# Side-chain edits in a nanobody designed against a Deltaproteobacteria transcriptional repressor

Target, a transcriptional repressor from a Deltaproteobacteria bacterium (possibly one domain): MKMKNVIKKKWTLQREVLFRLIKEEGHIDADELYRKAKLICPNIGLATVYRNLKLFKDLGLIKEVRFDEPHSHYEFLRGSEHHHFVCSKCGALIEFDASLLKSFKEKLEKKHGLKVEEMEVQVKGLCNSCREEKK

Starting nanobody, numbered sequentially along the chain: QVQLQESGGGLVQAGGSLRLSCKASGIFVRNAVVTWYRQAPGKERELVALIDVFGRSATVDSVKGRFTISRDNVQNTVYLEMNNLKPEDTAVYYCNASRMFSAYEYWGQGTQVTVSS

The site included a helical face of the target (L13, E16, V17, R20, K23, E24), a largely hydrophobic patch (W11, F19, L61, H84, L93), and strand and loop residues at V86–G91 and E118–K124. All structures and effects reported here were computed, not measured. Each step edited the best design so far, called the reference, and was compared with it.

## 1. S102R

The predicted grip of the S102R variant on the target loosened. In CDR3, arginine kept the backbone hydrogen bond to target K23 and replaced serine's hydrogen bond to target E120 with a salt bridge. However, framework salt bridges to target E24 and K36 disappeared, suggesting that the longer side chain shifted the binder.

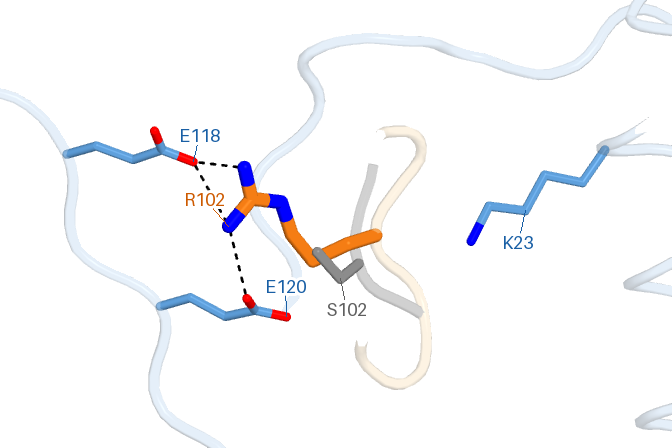
S102R near target K23, E118 and E120, with the old side chain in gray, the new one in orange and target residues in blue. Throughout, dashed lines are the polar contacts of just the one model drawn; only those that persist from model to model count as bonds in the text.

## 2. T35Q and R56N

With T35Q and R56N, computed binding deteriorated. In CDR1, Q35 rested against target R20, which threonine had only grazed. In CDR2, N56 retained contact with target L13 but lost arginine's contact with T12 and its hydrogen bond to the W11 backbone. That loss was a plausible cause, although the edits were not separated.

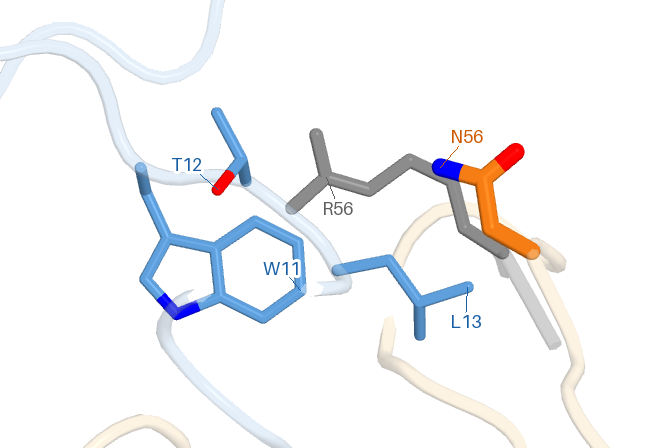
R56N beside target W11, T12 and L13.

## 3. L50Y

The L50Y variant's predicted affinity decreased sharply. Leucine in CDR2 had lain against target V17, whereas the variant could not be placed reliably on the target. A bulky aromatic ring may not have fitted against this helix.

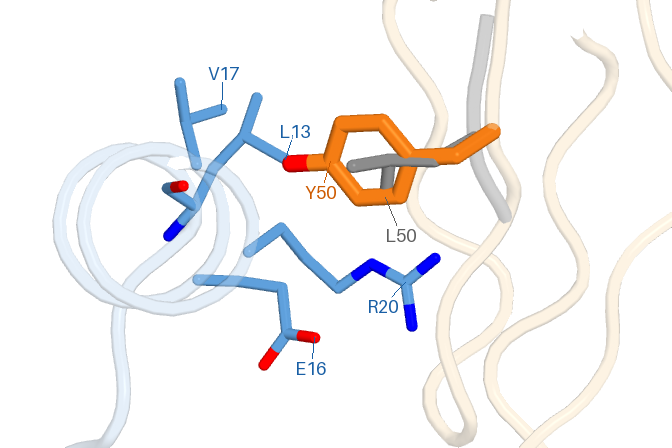
L50Y with target L13, E16, V17 and R20.

## 4. F54G

F54G loosened the modelled grip. The CDR2 phenylalanine had covered target V86, S88 and G91, while glycine made no lasting contact. The position appeared to need a side chain to fill this surface.

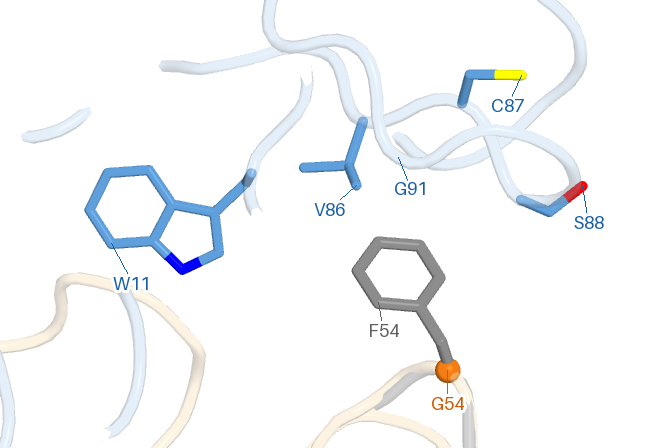
F54G with target W11, V86, C87, S88 and G91.

## 5. F101T and S102V

For the CDR3 pair F101T and S102V, predicted binding deteriorated. Threonine still touched target W11 and L93 but no longer reached L61 or H84. Valine preserved the backbone bond to target K23 but lacked the hydroxyl to bond with E120. Either loss could have contributed.

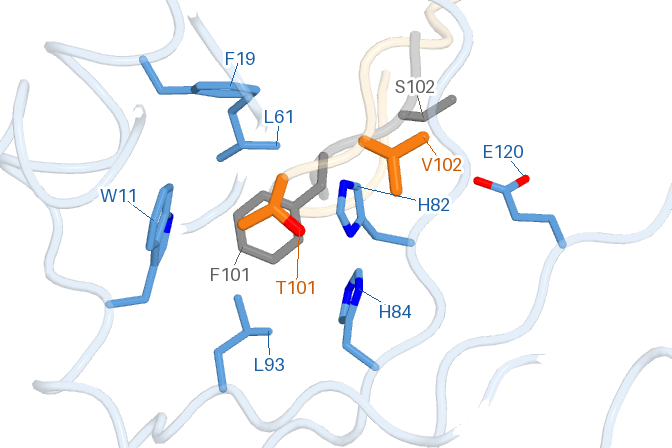
F101T and S102V among target W11, F19, L61, H82, H84, L93 and E120.

## 6. F54M

The F54M variant's predicted affinity increased. Methionine gave up target V86, kept S88 and G91, and added K89 and C90, while binder V53 gained a backbone hydrogen bond to target K124. The flexible hydrophobic chain probably followed this loop better than a rigid ring. F54M was carried forward in the new reference.

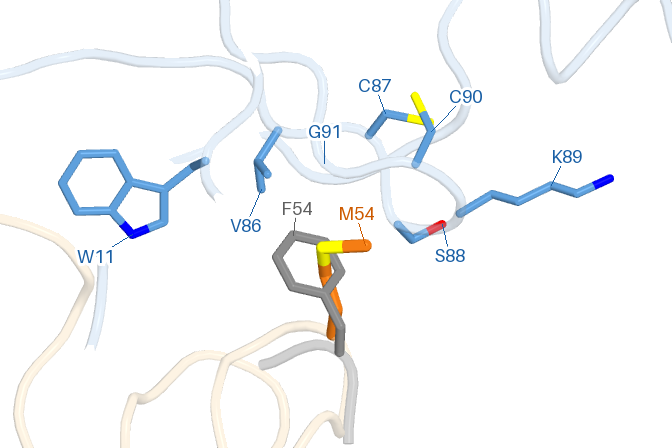
F54M with target W11 and V86 through G91.

## 7. V33I and F101E

V33I with F101E greatly loosened the predicted grip. In the reference, V33 in CDR1 touched target E16, and F101 nestled among target W11, F19, L61, H82, H84 and L93. The variant yielded no trustworthy binding arrangement. Burying a carboxylate in that patch was probably costly, though the larger residue at 33 may also have mattered.

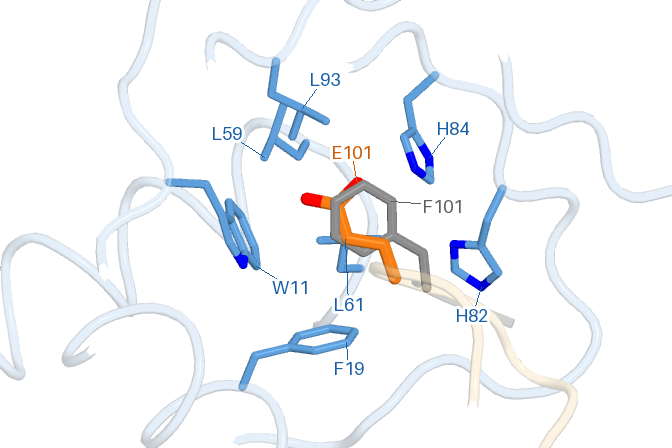
F101E among target W11, F19, L59, L61, H82, H84 and L93.

## 8. R56Y

With R56Y, computed binding deteriorated markedly. Tyrosine touched target L13 but lost T12 and the hydrogen bond to the W11 backbone. Binder M54 and V60 also parted from target C90 and I40, respectively, and new hydrogen bonds to target R20 and E24 did not compensate. Bulk alone apparently could not replace arginine's long hydrogen-bond donor.

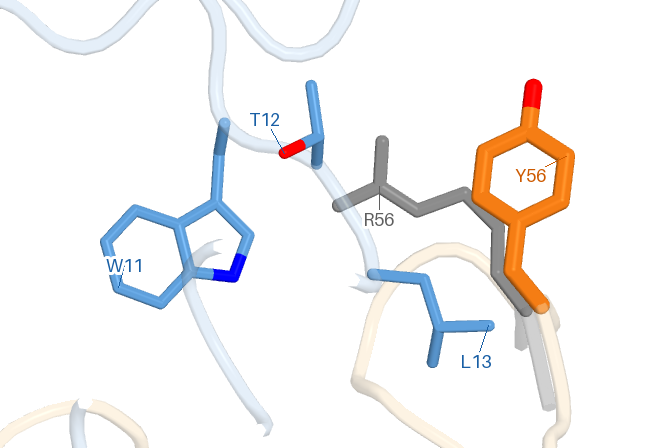
R56Y beside target W11, T12 and L13.

## 9. S57T

The S57T variant's predicted affinity was essentially maintained. Both side chains at this CDR2 position only brushed target L13, so the added methyl group probably had little to engage. The edit was not retained.

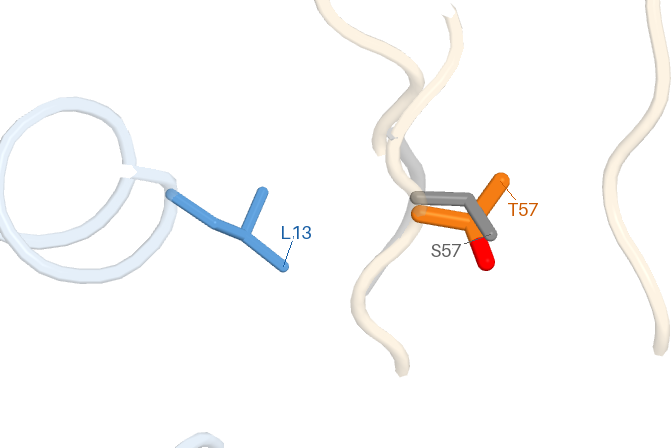
S57T near target L13.

## 10. R56S

R56S loosened the modelled grip substantially. Serine, like asparagine and tyrosine, kept only target L13, and binder M54 and F101 lost target C90 and H82, respectively. Small and large replacements had thus both given up the W11 backbone bond and the T12 contact, suggesting that these helped anchor CDR2.

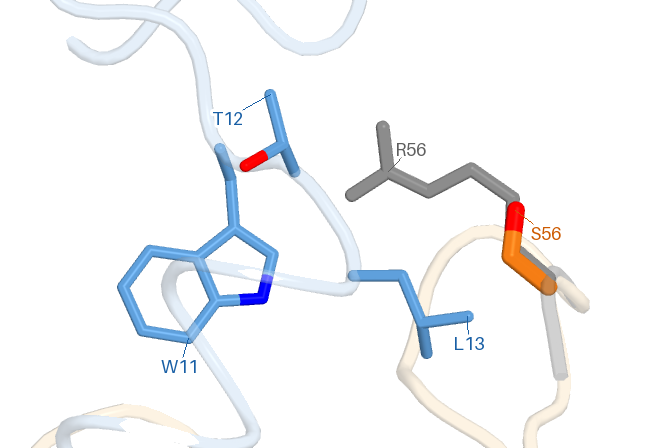
R56S beside target W11, T12 and L13.

## 11. Y104R

Under Y104R, predicted binding persisted nearly unchanged. In CDR3, tyrosine's hydrogen bond and packing with target E118 gave way to a salt bridge with the same residue. The exchange appeared to be an even one, and the reference kept tyrosine.

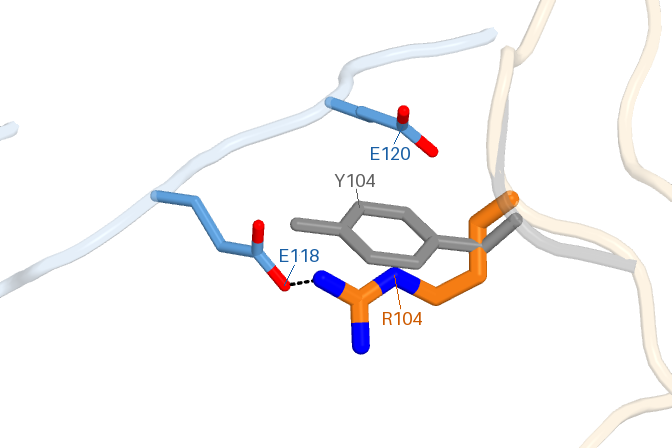
Y104R near target E118 and E120.

## 12. N31L

The N31L variant's computed affinity stayed about level. This CDR1 position bonded to target Q122 through its backbone, which leucine did equally well. A new salt bridge between binder R99 and target E120 brought no clear benefit, and the edit was dropped.

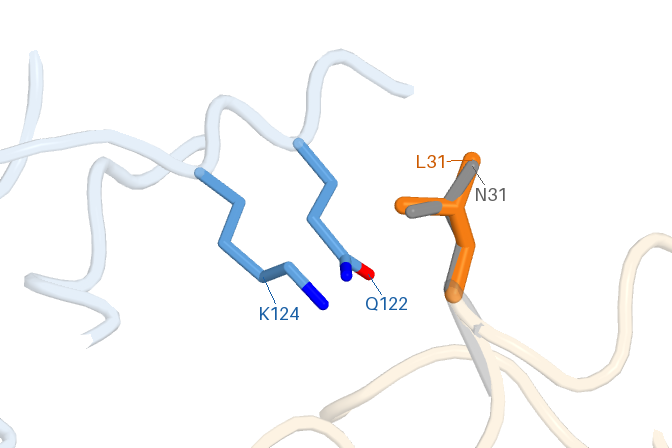
N31L near target Q122 and K124.

## 13. V33S and F101G

V33S with F101G loosened the predicted grip. S33 added a hydrogen bond to target E16, but G101 only skimmed the patch that phenylalanine had filled. The V53 bond to target K124 and the E105 salt bridge to target K23 were also lost. The vacated patch was the likeliest cause, though neither edit was tested alone.

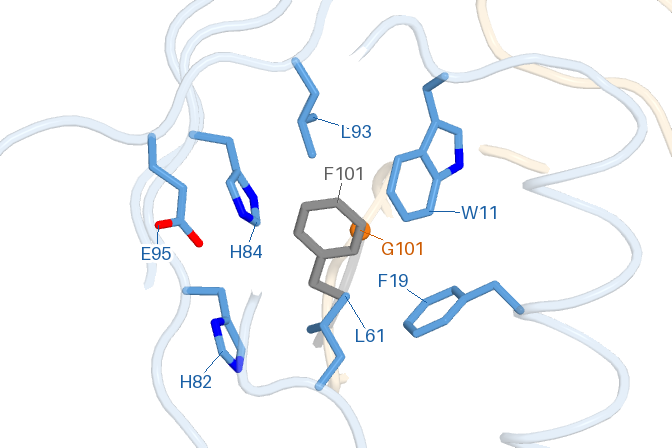
F101G among target W11, F19, L61, H82, H84, L93 and E95.

## 14. V53A and S98A

With V53A and S98A, modelled binding deteriorated severely. In CDR2, A53 lost the backbone bond to target K124, and in CDR3, A98 could not replace serine's hydrogen bond to target K23. Binder R30 also lost its bond to K124, and M54 withdrew from target K89 and C90. This suggested that the loops had shifted, but did not show which edit was responsible.

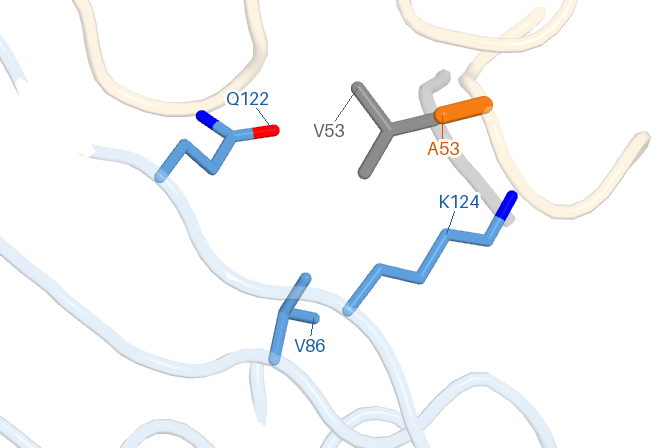
V53A with target V86, Q122 and K124.

## 15. N96H and Y104H

Predicted affinity increased for the CDR3 pair N96H and Y104H. H96 kept asparagine's hydrogen bond to target R20 and added packing against it, while H104 reproduced tyrosine's hydrogen bond and packing with target E118. Binder L50 gained contact with target E16 and R20, although S98 lost its bond to target K23. Closer packing around R20 may explain the gain, but neither edit was isolated. Both entered the reference.

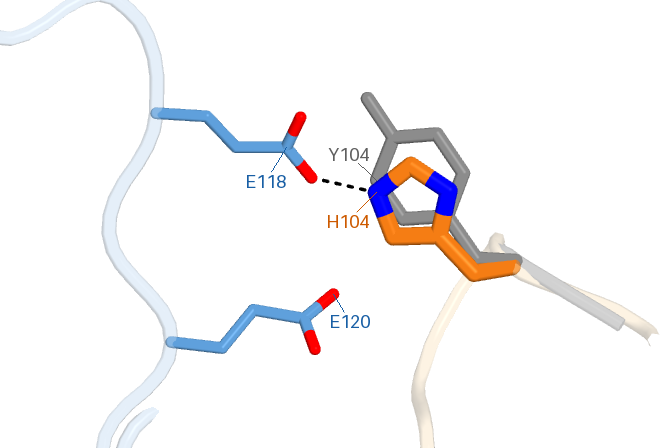
Y104H near target E118 and E120.

## 16. L50I and F101L

L50I with F101L loosened the computed grip. The β-branched I50 kept target R20 but traded E16 for V17, and binder A58 lost target L13. L101 retained target W11, F19, H84 and L93 but missed L61 and H82. Leucine seemed to fill the patch less fully than phenylalanine, though either edit could have been costly.

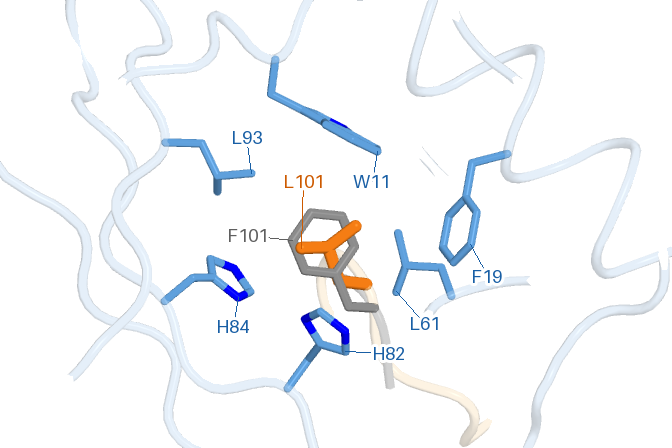
F101L among target W11, F19, L61, H82, H84 and L93.

## 17. R30F

With R30F, predicted binding remained much the same. The CDR1 backbone bond to target K124 survived, and the ring added packing against that lysine. Binder R71 came close to the similarly charged K124, possibly offsetting any gain. The edit was not adopted.

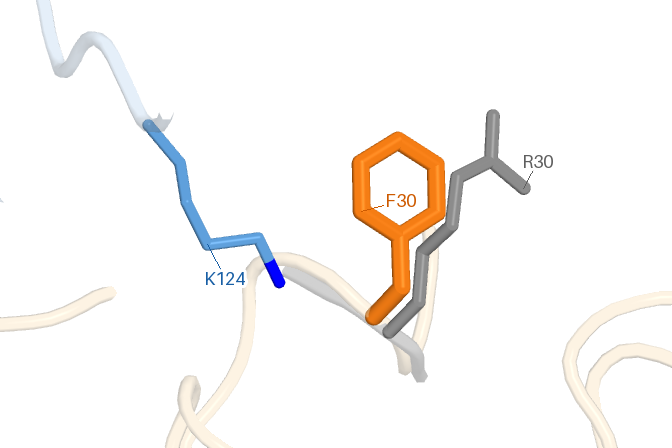
R30F near target K124.

## Final design and target preferences

The best design came from step 15 and carried F54M, N96H and Y104H. It was predicted to bind far better than the starting nanobody, with moderate confidence in the modelled interface.

Final sequence: QVQLQESGGGLVQAGGSLRLSCKASGIFVRNAVVTWYRQAPGKERELVALIDVMGRSATVDSVKGRFTISRDNVQNTVYLEMNNLKPEDTAVYYCHASRMFSAHEYWGQGTQVTVSS

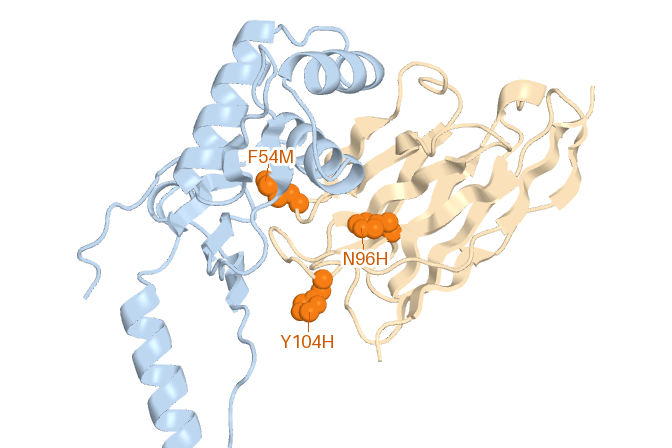
The final complex, with the target in pale blue, the binder in pale orange and side chains that differ from the start as orange spheres.

The predictions favored arginine at binder position 56, reaching the target W11 backbone, and a flexible hydrophobic methionine at 54, along target S88–G91. They also supported phenylalanine at 101 in the patch around target W11, L61 and H84, although it was only ever replaced alongside another edit. Leucine suited position 50 against the target helix, and serine suited 102 beside target E120. Histidines at 96 and 104, engaging target R20 and E118, were favored as a pair.

Positions 30 and 31, which bonded through the backbone, and the peripheral position 57 tolerated the edits tried. The predictions argued against replacing R56, placing tyrosine at 50, glycine at 54 or arginine at 102, or trimming V53 and S98 together. Smaller or charged residues at 101 also appeared best avoided, and an added salt bridge did not by itself improve predicted binding.